# Mutating a nanobody against an Acidovorax surface-adhesin protein E-like domain-containing protein

Target sequence: MICAMLLCVAAASSAGAGEDLWFPLYGDPQETGVNLVEVKPEPVGLDQRVMLDLRVSRDRPRTSFQGQKYRSYYAKVVVHCPSQTAWYLSLSYYGLPLWKGEVVGREDYAEGKAPVLFKDVPGEPYKRMIAAACKVRG

Starting nanobody (numbered sequentially, as is the target): QVQLVESGGGLVQPGGSLRLSCAASGFTFSRYFMNWYRQVPGQGLEWVTSILPDGDTKYADSVKGRFTVSRDNPKSTVSLQMNSLKPEDTGVYYCMAVRSPGDGYGHWGQGTQVTVSS

Here is the predicted structure of the unmutated complex.
């Protein structure tokens, strides 16, 4: 299972057990001063619904909707390919950038409650995430 | 044009009550997560409560059982009923609207002052 970002990793046409294939949708994994959005699509579920892992490292400290101070988070997301929408199912927050340290809080949402949008991040990572997820299934 | 306007603040004695209101315009209110934050002297900005589009609520431990948040989607308003007020509840209360947990910024109101003092 490999999306368009694997064109930058020329020999990795199949994922090995020890390799973590995160596809950057925005940002630079070597930088803590910018927003970084990455996905790890997995070939699970039906063609209409694709589960994926999403991780985000923020350019500066933020506060979540439920008051959790954080700098980065890891999330489980479901993508609905026919409607081109994506929804958070769970988020695990970290106090440090790049998912370092302990999880400092969690938020869970029922499917259809918390959309994935990234309106403050250039390059439309929301649309790229959905395209990557649904292209893998098609 | 997006606007959030808070009202209902004032001076109240300890143990008293206030009801804050936030009137929203310029966006599809029923799709937004609505939040109350407060600026407490000497403590910076503190999250107080959130209410999701479907009415589910979450509260900071410091206000749980005393504050109740509600929303009226047809009227595009969110309200905060504050009971059993304490001096440490003193601050500027802000309404904030955001579409998604992953968004970096939301829309903020101008704030309304709440002062709890005898």
């Amino acid at each position: 299972m490999i999306c368009a970002m694997l064109l930058c990793v020329a020999a990795a046409s199949s994922a090995g057990a020890g390799e973590d294939l995160w596809f950057p949708l925005y940002g630079d994994p070597q930088e803590t001063g910018v927003n970084l959005v990455e996905v790890k699509p997995e070939p699970v579920g039906l063609d209409q619904r694709v589960m994926l892992d999403l991780r985000v490292s923020r350019d500066r400290p933020r506060t979540s909707f439920q008051g959790q101070k954080y700098r980065s988070y890891y999330a489980k997301v479901v993508v609905h390919c026919p409607s081109q929408t994506a929804w958070y199912l769970s988020l695990s927050y970290y106090g440090l950038p790049l998912w370092k340290g302990e999880v400092v809080g969690r938020e869970d949402y029922a499917e259809g409650k918390a959309p994935v949008l990234f309106k403050d991040v250039p390059g439309e990572p929301y649309k790229r995430m959905i395209a990557a997820a649904c292209k893998v299934r098609g | 044009q997006v606007q959030l306007v808070e009202s209902g603040g004032g001076l109240v004695q300890p143990g008293g009550s206030l009801r804050l209101s936030c009137a929203a315009s310029g966006f599809t209110f029923s799709r937004y997560f609505m939040n109350w934050y407060r600026q407490v002297p000497g403590q910076g900005l503190e999250w107080v409560t959130s209410i999701l589009p479907d009415g589910d609520t979450k509260y900071a431990d410091s206000v749980k059982g005393r504050f109740t948040v509600s929303r009226d989607n047809p009227k595009s308003t969110v309200s905060l009923q504050m009971n059993s007020l304490k001096p440490e509840d003193t601050g500027v209360y802000y309404c904030m609207a955001v579409r998604s947990p992953g968004d970096g910024y939301g829309h903020w109101g101008q704030g309304t002052q709440v002062t709890v003092s005898s």

All structures and binding effects here were computed, and none was tested experimentally.

## Round 1: D103L

D103L replaced an aspartate in the binder's CDR3 with leucine. The starting design could not be placed reliably on the target, so Asp103 had no known partners.

The D103L variant was predicted to engage the target less strongly than the starting design, and it was dropped. Its placement was also uncertain, leaving no contacts to explain the loss.

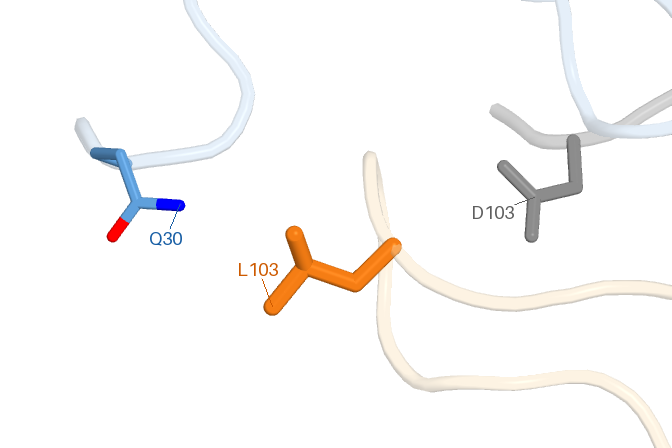
D103L near target Gln30, with the old binder laid onto the new pose (old side chain gray, new one orange, target residues blue). These views use one predicted model apiece and draw its polar contacts as dashes; the discussion ignores those that don't recur across predictions.

## Round 2: N35I

N35I made a polar CDR1 position hydrophobic. Asn35 likewise had no contacts that could be assigned.

The N35I form gripped the target more tightly in the model and became the best design so far. The binder now had a credible pose, with Ile35 against target Phe65. A branched hydrocarbon probably suited that aromatic ring better than an amide, which is costly to bury without hydrogen-bond partners.

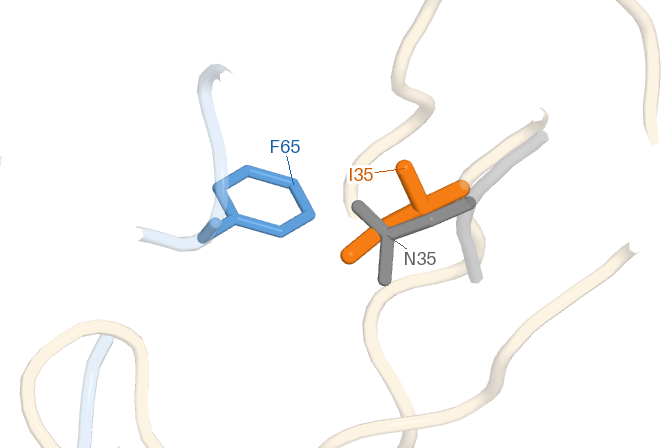
N35I beside target Phe65.

## Round 3: S50F and K58R

Both mutations were in CDR2. Binder Ser50 had touched target Phe65 and hydrogen-bonded to its backbone, while binder Lys58 had rested against target Gln66.

The predicted verdict on S50F with K58R was a large gain, and both were kept. Phe50 lay against target Phe65, and the binder's Arg58 hydrogen-bonded to the backbone of target Asp108. Binder Tyr37 picked up a bond to the Phe65 backbone, and Val98 joined the packing around that residue. Binder Leu52 traded Phe65 for target Lys113, and Trp47 lost touch with target Gly67. Fuller burial of Phe65 and arginine's longer reach could both have helped, but their shares could not be separated.

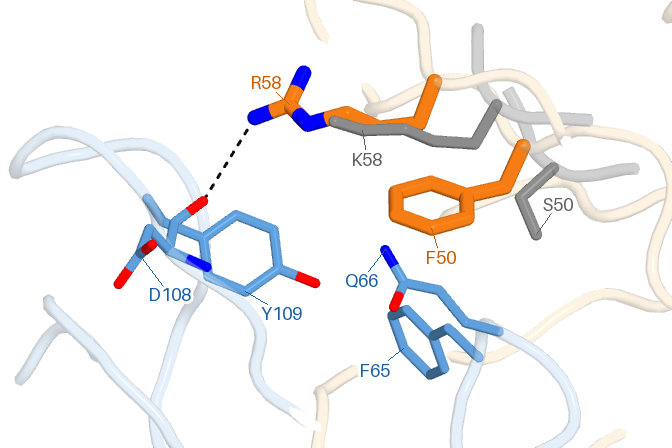
S50F and K58R with target Phe65, Gln66, Asp108 and Tyr109.

## Round 4: F50Y

F50Y added a hydroxyl to the binder ring that sat against target Phe65.

The F50Y variant was predicted to engage the target more strongly than the best design so far, and it took over. Tyr50 kept the Phe65 contact while also touching and hydrogen-bonding to target Tyr109. Binder Ser100 reached target Pro115, although the backbone of binder Gly102 and Asp103 lost bonds to target Tyr70, Arg58 and Arg62. Tyrosine probably won by offering both a ring and a well-placed polar tip.

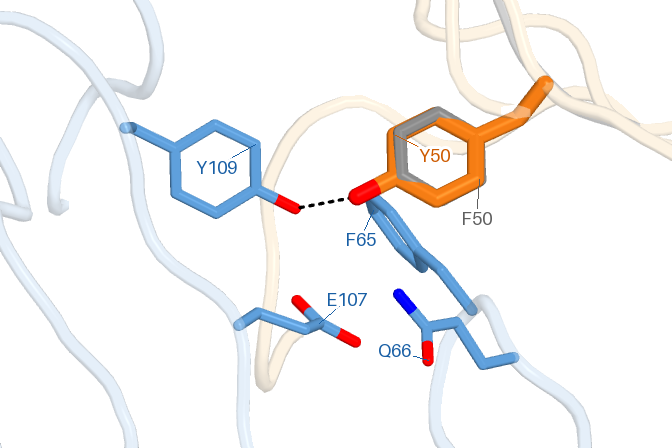
F50Y with target Phe65, Gln66, Glu107 and Tyr109.

## Round 5: P101Y and D103E

In CDR3, binder Pro101 had nestled among target Phe65, Tyr88, Leu91, Tyr109 and Ala114. Binder Asp103 had been close to another negative charge, target Asp120.

The modelled grip of the P101Y/D103E form was far weaker, and the pair was discarded. No dependable pose remained. Tyrosine may have fitted poorly where the compact, rigid proline had been, and glutamate kept the negative charge, but either could have been responsible.

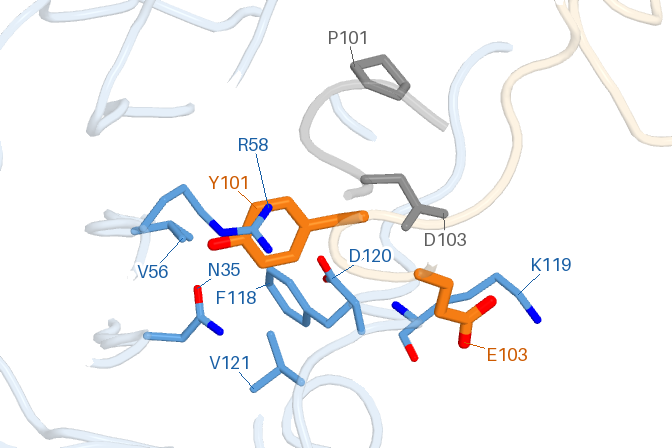
P101Y and D103E laid onto the earlier design's pose, with target residues including Arg58, Phe118, Lys119 and Asp120.

## Round 6: R99Y and Y105D

These mutations removed a positive charge from CDR3 and added a negative one. Binder Arg99 had lain against target Leu117 and Lys119, and binder Tyr105 against target Asp120.

The computed verdict on R99Y with Y105D was a gain, making this the best design so far. Tyr99 covered target Pro115 and Leu117, and Asp105 formed salt bridges with target Arg60 and Arg62. Binder Ser100 bonded to the target's Leu117 backbone, and the backbone of binder Gly102 and Asp103 regained bonds to target Tyr70 and Arg58, respectively. Binder Tyr50 and Ser100 stopped packing against target Tyr109 and Pro115. The more acidic loop plausibly suited this basic patch, though neither mutation was tried alone.

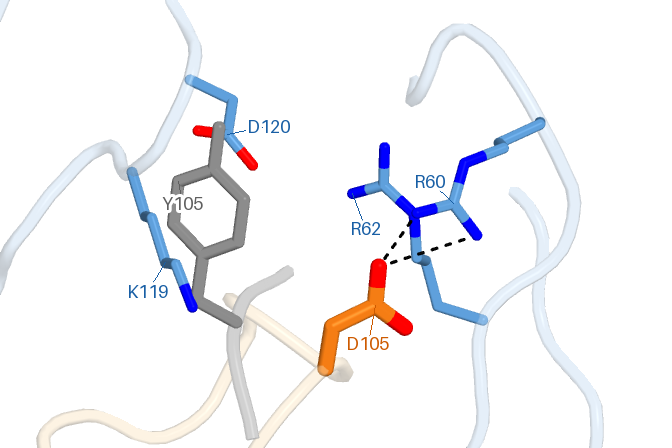
Y105D with target Arg60, Arg62, Lys119 and Asp120.

## Round 7: D54N and D56Y

Binder Asp54 and Asp56, in CDR2, had each formed a salt bridge with target Lys113, and Asp54 had also leaned against it. The mutations neutralized both.

The D54N/D56Y variant was predicted to engage the target far less strongly than the best design so far, and it was set aside. The model could no longer place it with confidence, probably because Lys113 had lost both of its acidic partners.

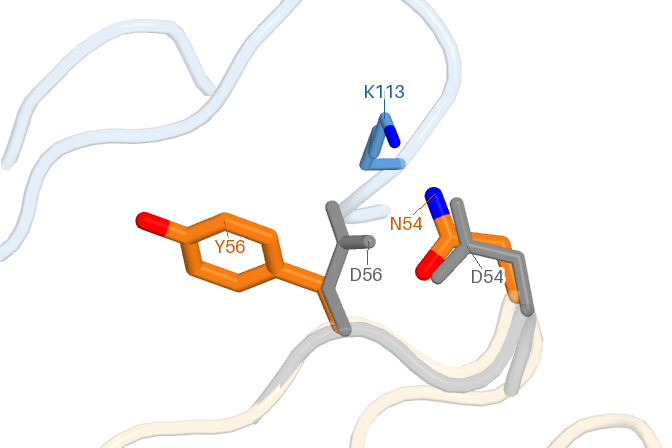
D54N and D56Y laid onto the earlier design's pose beside target Lys113.

## Round 8: V98G and G102Y

This pair removed one CDR3 side chain and added another. Binder Val98 had touched target Phe65, and the backbone of binder Gly102 had hydrogen-bonded to target Arg58 and Tyr70.

The V98G/G102Y form had a much looser predicted grip and was not kept. The pose shifted, and Gly98 made no lasting contact. Tyr102 met target Val56, Arg58, Phe118 and Val121, retaining only the backbone bond to Tyr70. Binder Tyr37 lost a bond to the target's Ser64 backbone, while binder Trp47 and Tyr99 came away from target Phe65 and Leu117. The new packing apparently did not repay the disruption around it.

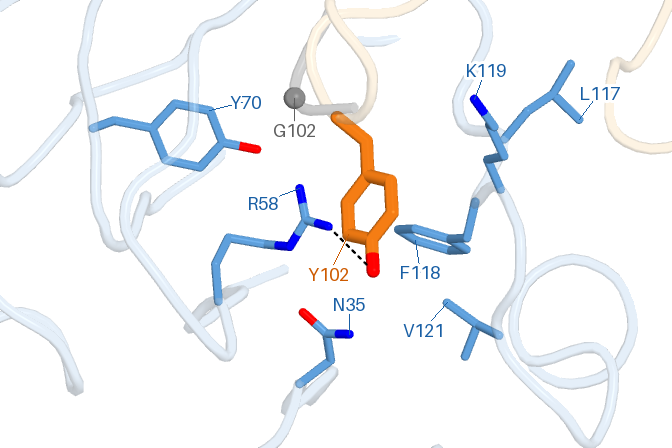
G102Y with target residues including Arg58, Tyr70, Phe118 and Val121.

## Round 9: G102L and D103R

Binder Gly102 had bonded through its backbone to target Arg58 and Tyr70. Binder Asp103 had done the same with target Arg58 and Arg62, and had also touched target Lys119 and bonded to its backbone.

The predicted verdict on G102L with D103R was a large loss, so neither stayed. There was no trustworthy pose to inspect. Leucine may have crowded the loop, and arginine would have brought positive charge into an already basic patch.

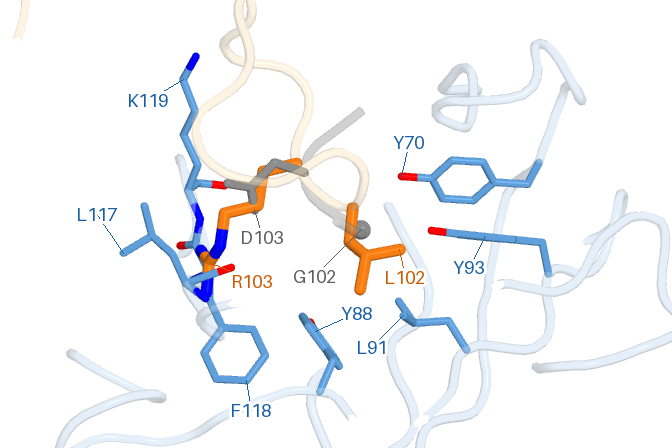
G102L and D103R laid onto the earlier design's pose, with target residues including Tyr70, Tyr88, Leu117 and Lys119.

## Round 10: S100I and P101V

Binder Ser100 had hydrogen-bonded to the backbone of target Pro115 and Leu117 and had touched Leu117. Binder Pro101 had occupied the pocket lined by target Phe65, Tyr88, Leu91, Tyr109 and Ala114.

The S100I/P101V variant was computed to engage the target far less strongly than the best design so far, and it was rejected. Its position on the target was unresolved. Isoleucine lacks serine's hydroxyl and valine lacks proline's backbone restraint, and either loss may have unsettled the loop.

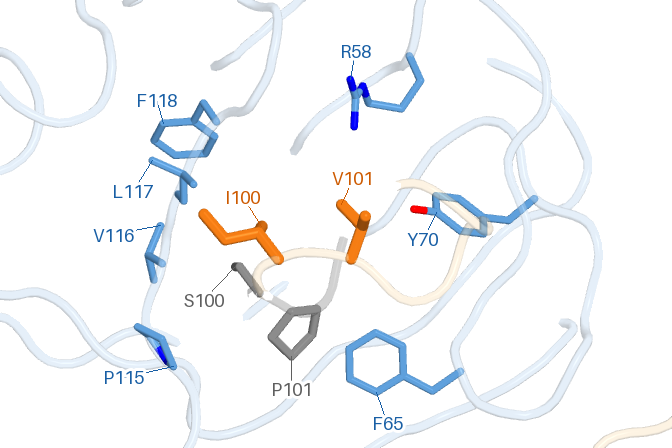
S100I and P101V laid onto the earlier design's pose, with target residues including Phe65, Tyr70, Pro115 and Leu117.

## Round 11: Y99I and D103W

Binder Tyr99 had covered target Pro115 and Leu117, while binder Asp103 had made hydrogen bonds with target Arg58, Arg62 and Lys119.

The Y99I/D103W form gripped far less tightly in the model and was dropped. It adopted a different pose, with Ile99 against target Phe65. Trp103 touched target Arg58, Phe118, Lys119 and Val121 and hydrogen-bonded to target Tyr73. As in round 8, a large aromatic found new partners, but these seemingly could not replace the original arrangement.

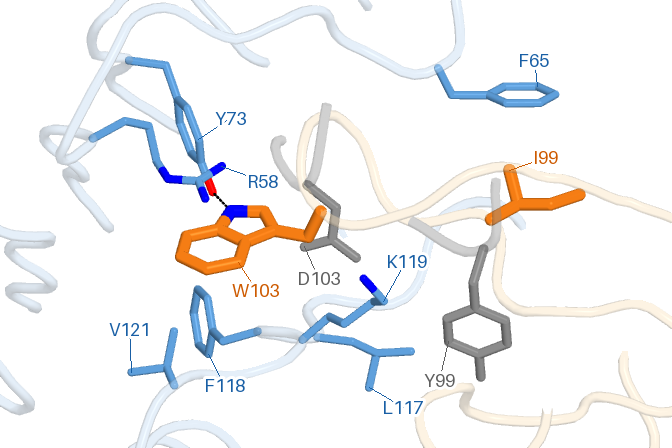
Y99I and D103W with target residues including Arg58, Phe65, Tyr73 and Phe118.

## Round 12: D56Y

D56Y was now tried alone. It removed binder Asp56's salt bridge to target Lys113 while leaving binder Asp54 in place.

The modelled verdict on D56Y was a large loss, and Asp56 stayed. No reliable pose emerged, which suggested that the charge was needed or that tyrosine was too bulky here. This mutation was enough to account for round 7, so the effect of D54N remained unknown.

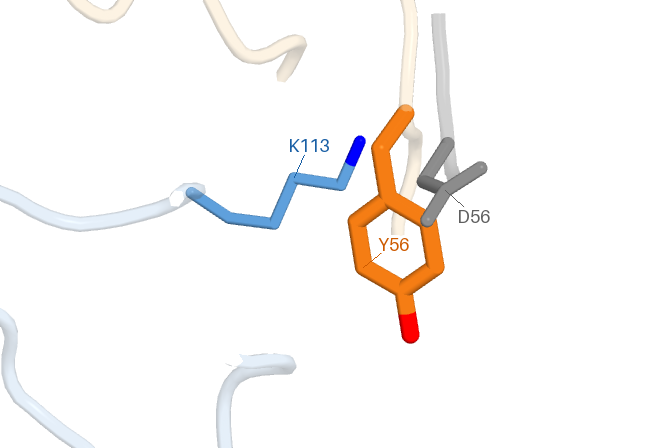
D56Y beside target Lys113.

## Round 13: P101I and G104Q

Binder Pro101 had filled its hydrophobic pocket beside target Phe65. Binder Gly104 had only grazed target Arg62, Thr63 and Tyr70.

The P101I/G104Q variant was predicted to engage the target much less strongly than the best design so far, and it was discarded. It could not be docked with confidence. Variants with tyrosine, valine and isoleucine at 101 had all lost, hinting that proline's shape mattered beyond its hydrophobicity. Each carried a second mutation, however, and here glutamine may have lacked room.

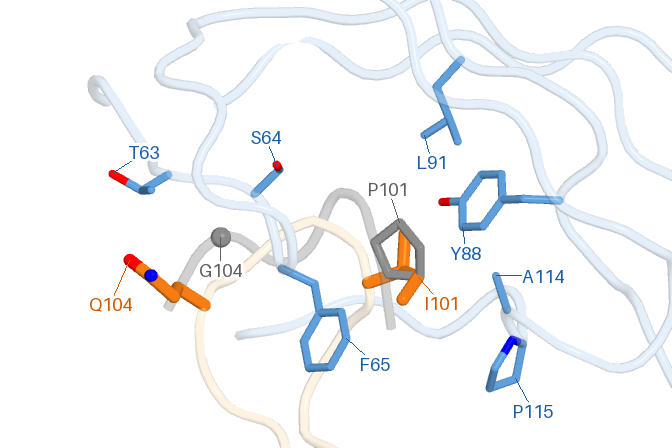
P101I and G104Q with target residues including Thr63, Phe65, Tyr88 and Leu91.

## Round 14: F33M

F33M exchanged a CDR1 ring for a flexible hydrophobic chain. Binder Phe33 had contacted target Phe65, Tyr109 and Ala114.

The predicted grip of the F33M form was far weaker, so Phe33 was retained. The binder no longer settled into a convincing pose. Since this was a single mutation, it suggested that the site needed a flat, rigid ring and that hydrophobicity alone was insufficient.

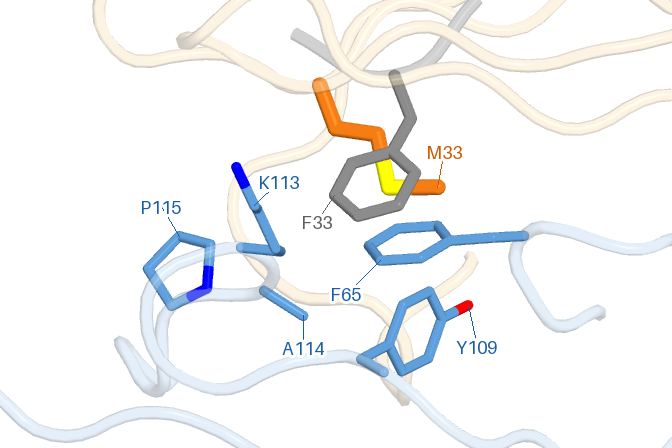
F33M with target Phe65, Tyr109, Lys113, Ala114 and Pro115.

## Round 15: S100M and G102I

Binder Ser100 had bonded to the backbone of target Pro115 and Leu117, and binder Gly102 to target Arg58 and Tyr70. Both became larger and hydrophobic.

The computed verdict on S100M with G102I was a large loss, and neither was carried forward. The pose was again uncertain. Together with rounds 8 to 10, this suggested that the loop needed small residues to approach closely enough for its hydrogen bonds.

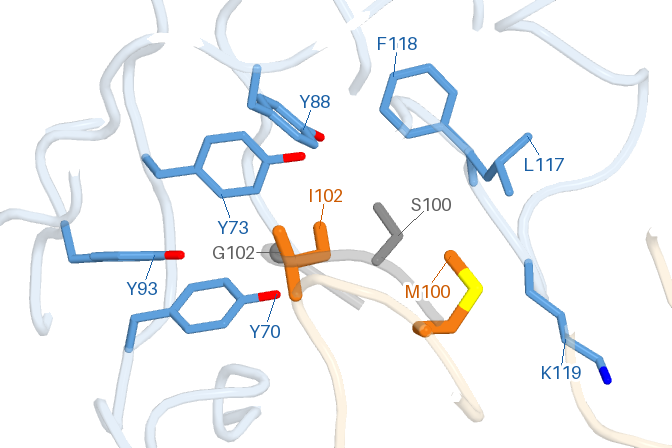
S100M and G102I with target residues including Tyr70, Tyr73, Leu117 and Phe118.

## Round 16: G102L and D105P

Binder Gly102 had supplied backbone bonds to target Arg58 and Tyr70, and binder Asp105 had paired with target Arg60 and Arg62.

The G102L/D105P variant was predicted to engage the target far less strongly than the best design so far, and it was dropped. It gave no dependable pose. Proline could not form the salt bridges and may have bent the loop, but leucine at 102 could equally have caused the loss.

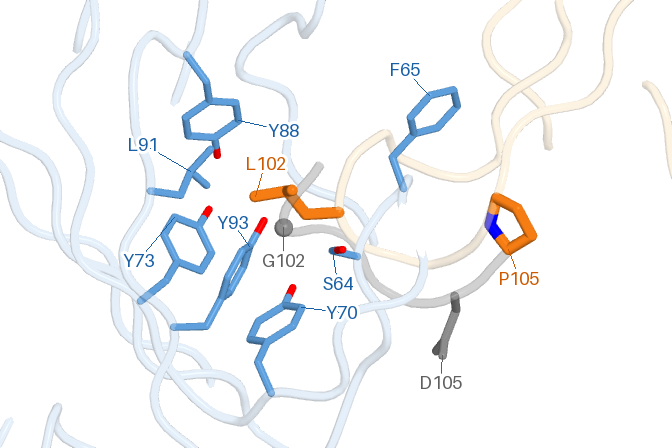
G102L and D105P with target residues including Ser64, Phe65, Tyr70 and Tyr73.

## What this target wants from a binder

The best design overall came from round 6 and differed from the start by N35I, S50Y, K58R, R99Y and Y105D. It had a confidently modelled interface and was predicted to bind far better than the starting nanobody.

Final sequence: QVQLVESGGGLVQPGGSLRLSCAASGFTFSRYFMIWYRQVPGQGLEWVTYILPDGDTRYADSVKGRFTVSRDNPKSTVSLQMNSLKPEDTGVYYCMAVYSPGDGDGHWGQGTQVTVSS

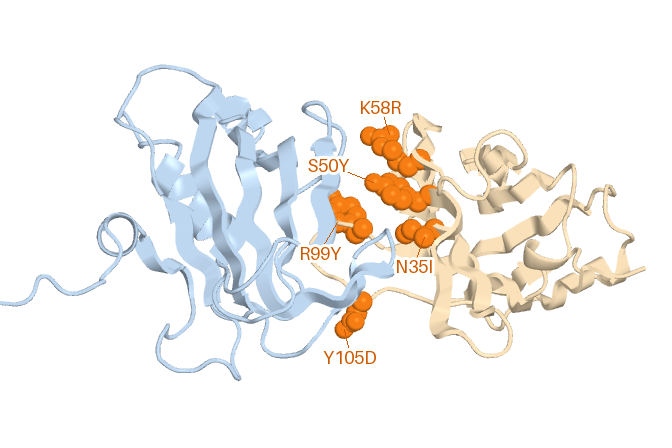
The final complex, with the target pale blue, the binder pale orange and the side chains that differ from the start as orange spheres.

The predictions favored a hydrophobic enclosure around target Phe65, built from binder Phe33, Ile35, Trp47, Tyr50, Val98 and Pro101, with framework Tyr37 bonding to the target backbone there. Single mutations supported an aromatic ring at 33, a branched hydrophobe at 35, and a tyrosine at 50 that could hydrogen-bond to target Tyr109.

Around that core, they favored acidic residues facing the target's positive charges: binder Asp54 and Asp56 at target Lys113, and binder Asp105 at target Arg60 and Arg62. Of these, only position 56 was mutated alone. Binder Arg58, reaching the target's Asp108 backbone, and binder Tyr99, over target Pro115 and Leu117, each arrived in a successful pair.

In CDR3, the models favored keeping Ser100, Pro101, Gly102, Asp103 and Gly104 as a compact, hydrogen-bonding segment, although that evidence came mostly from paired mutations. The changes to avoid were bulkier residues in this segment, loss of the ring at 33, and replacement of the acid at 56, even where a larger side chain might offer more contact.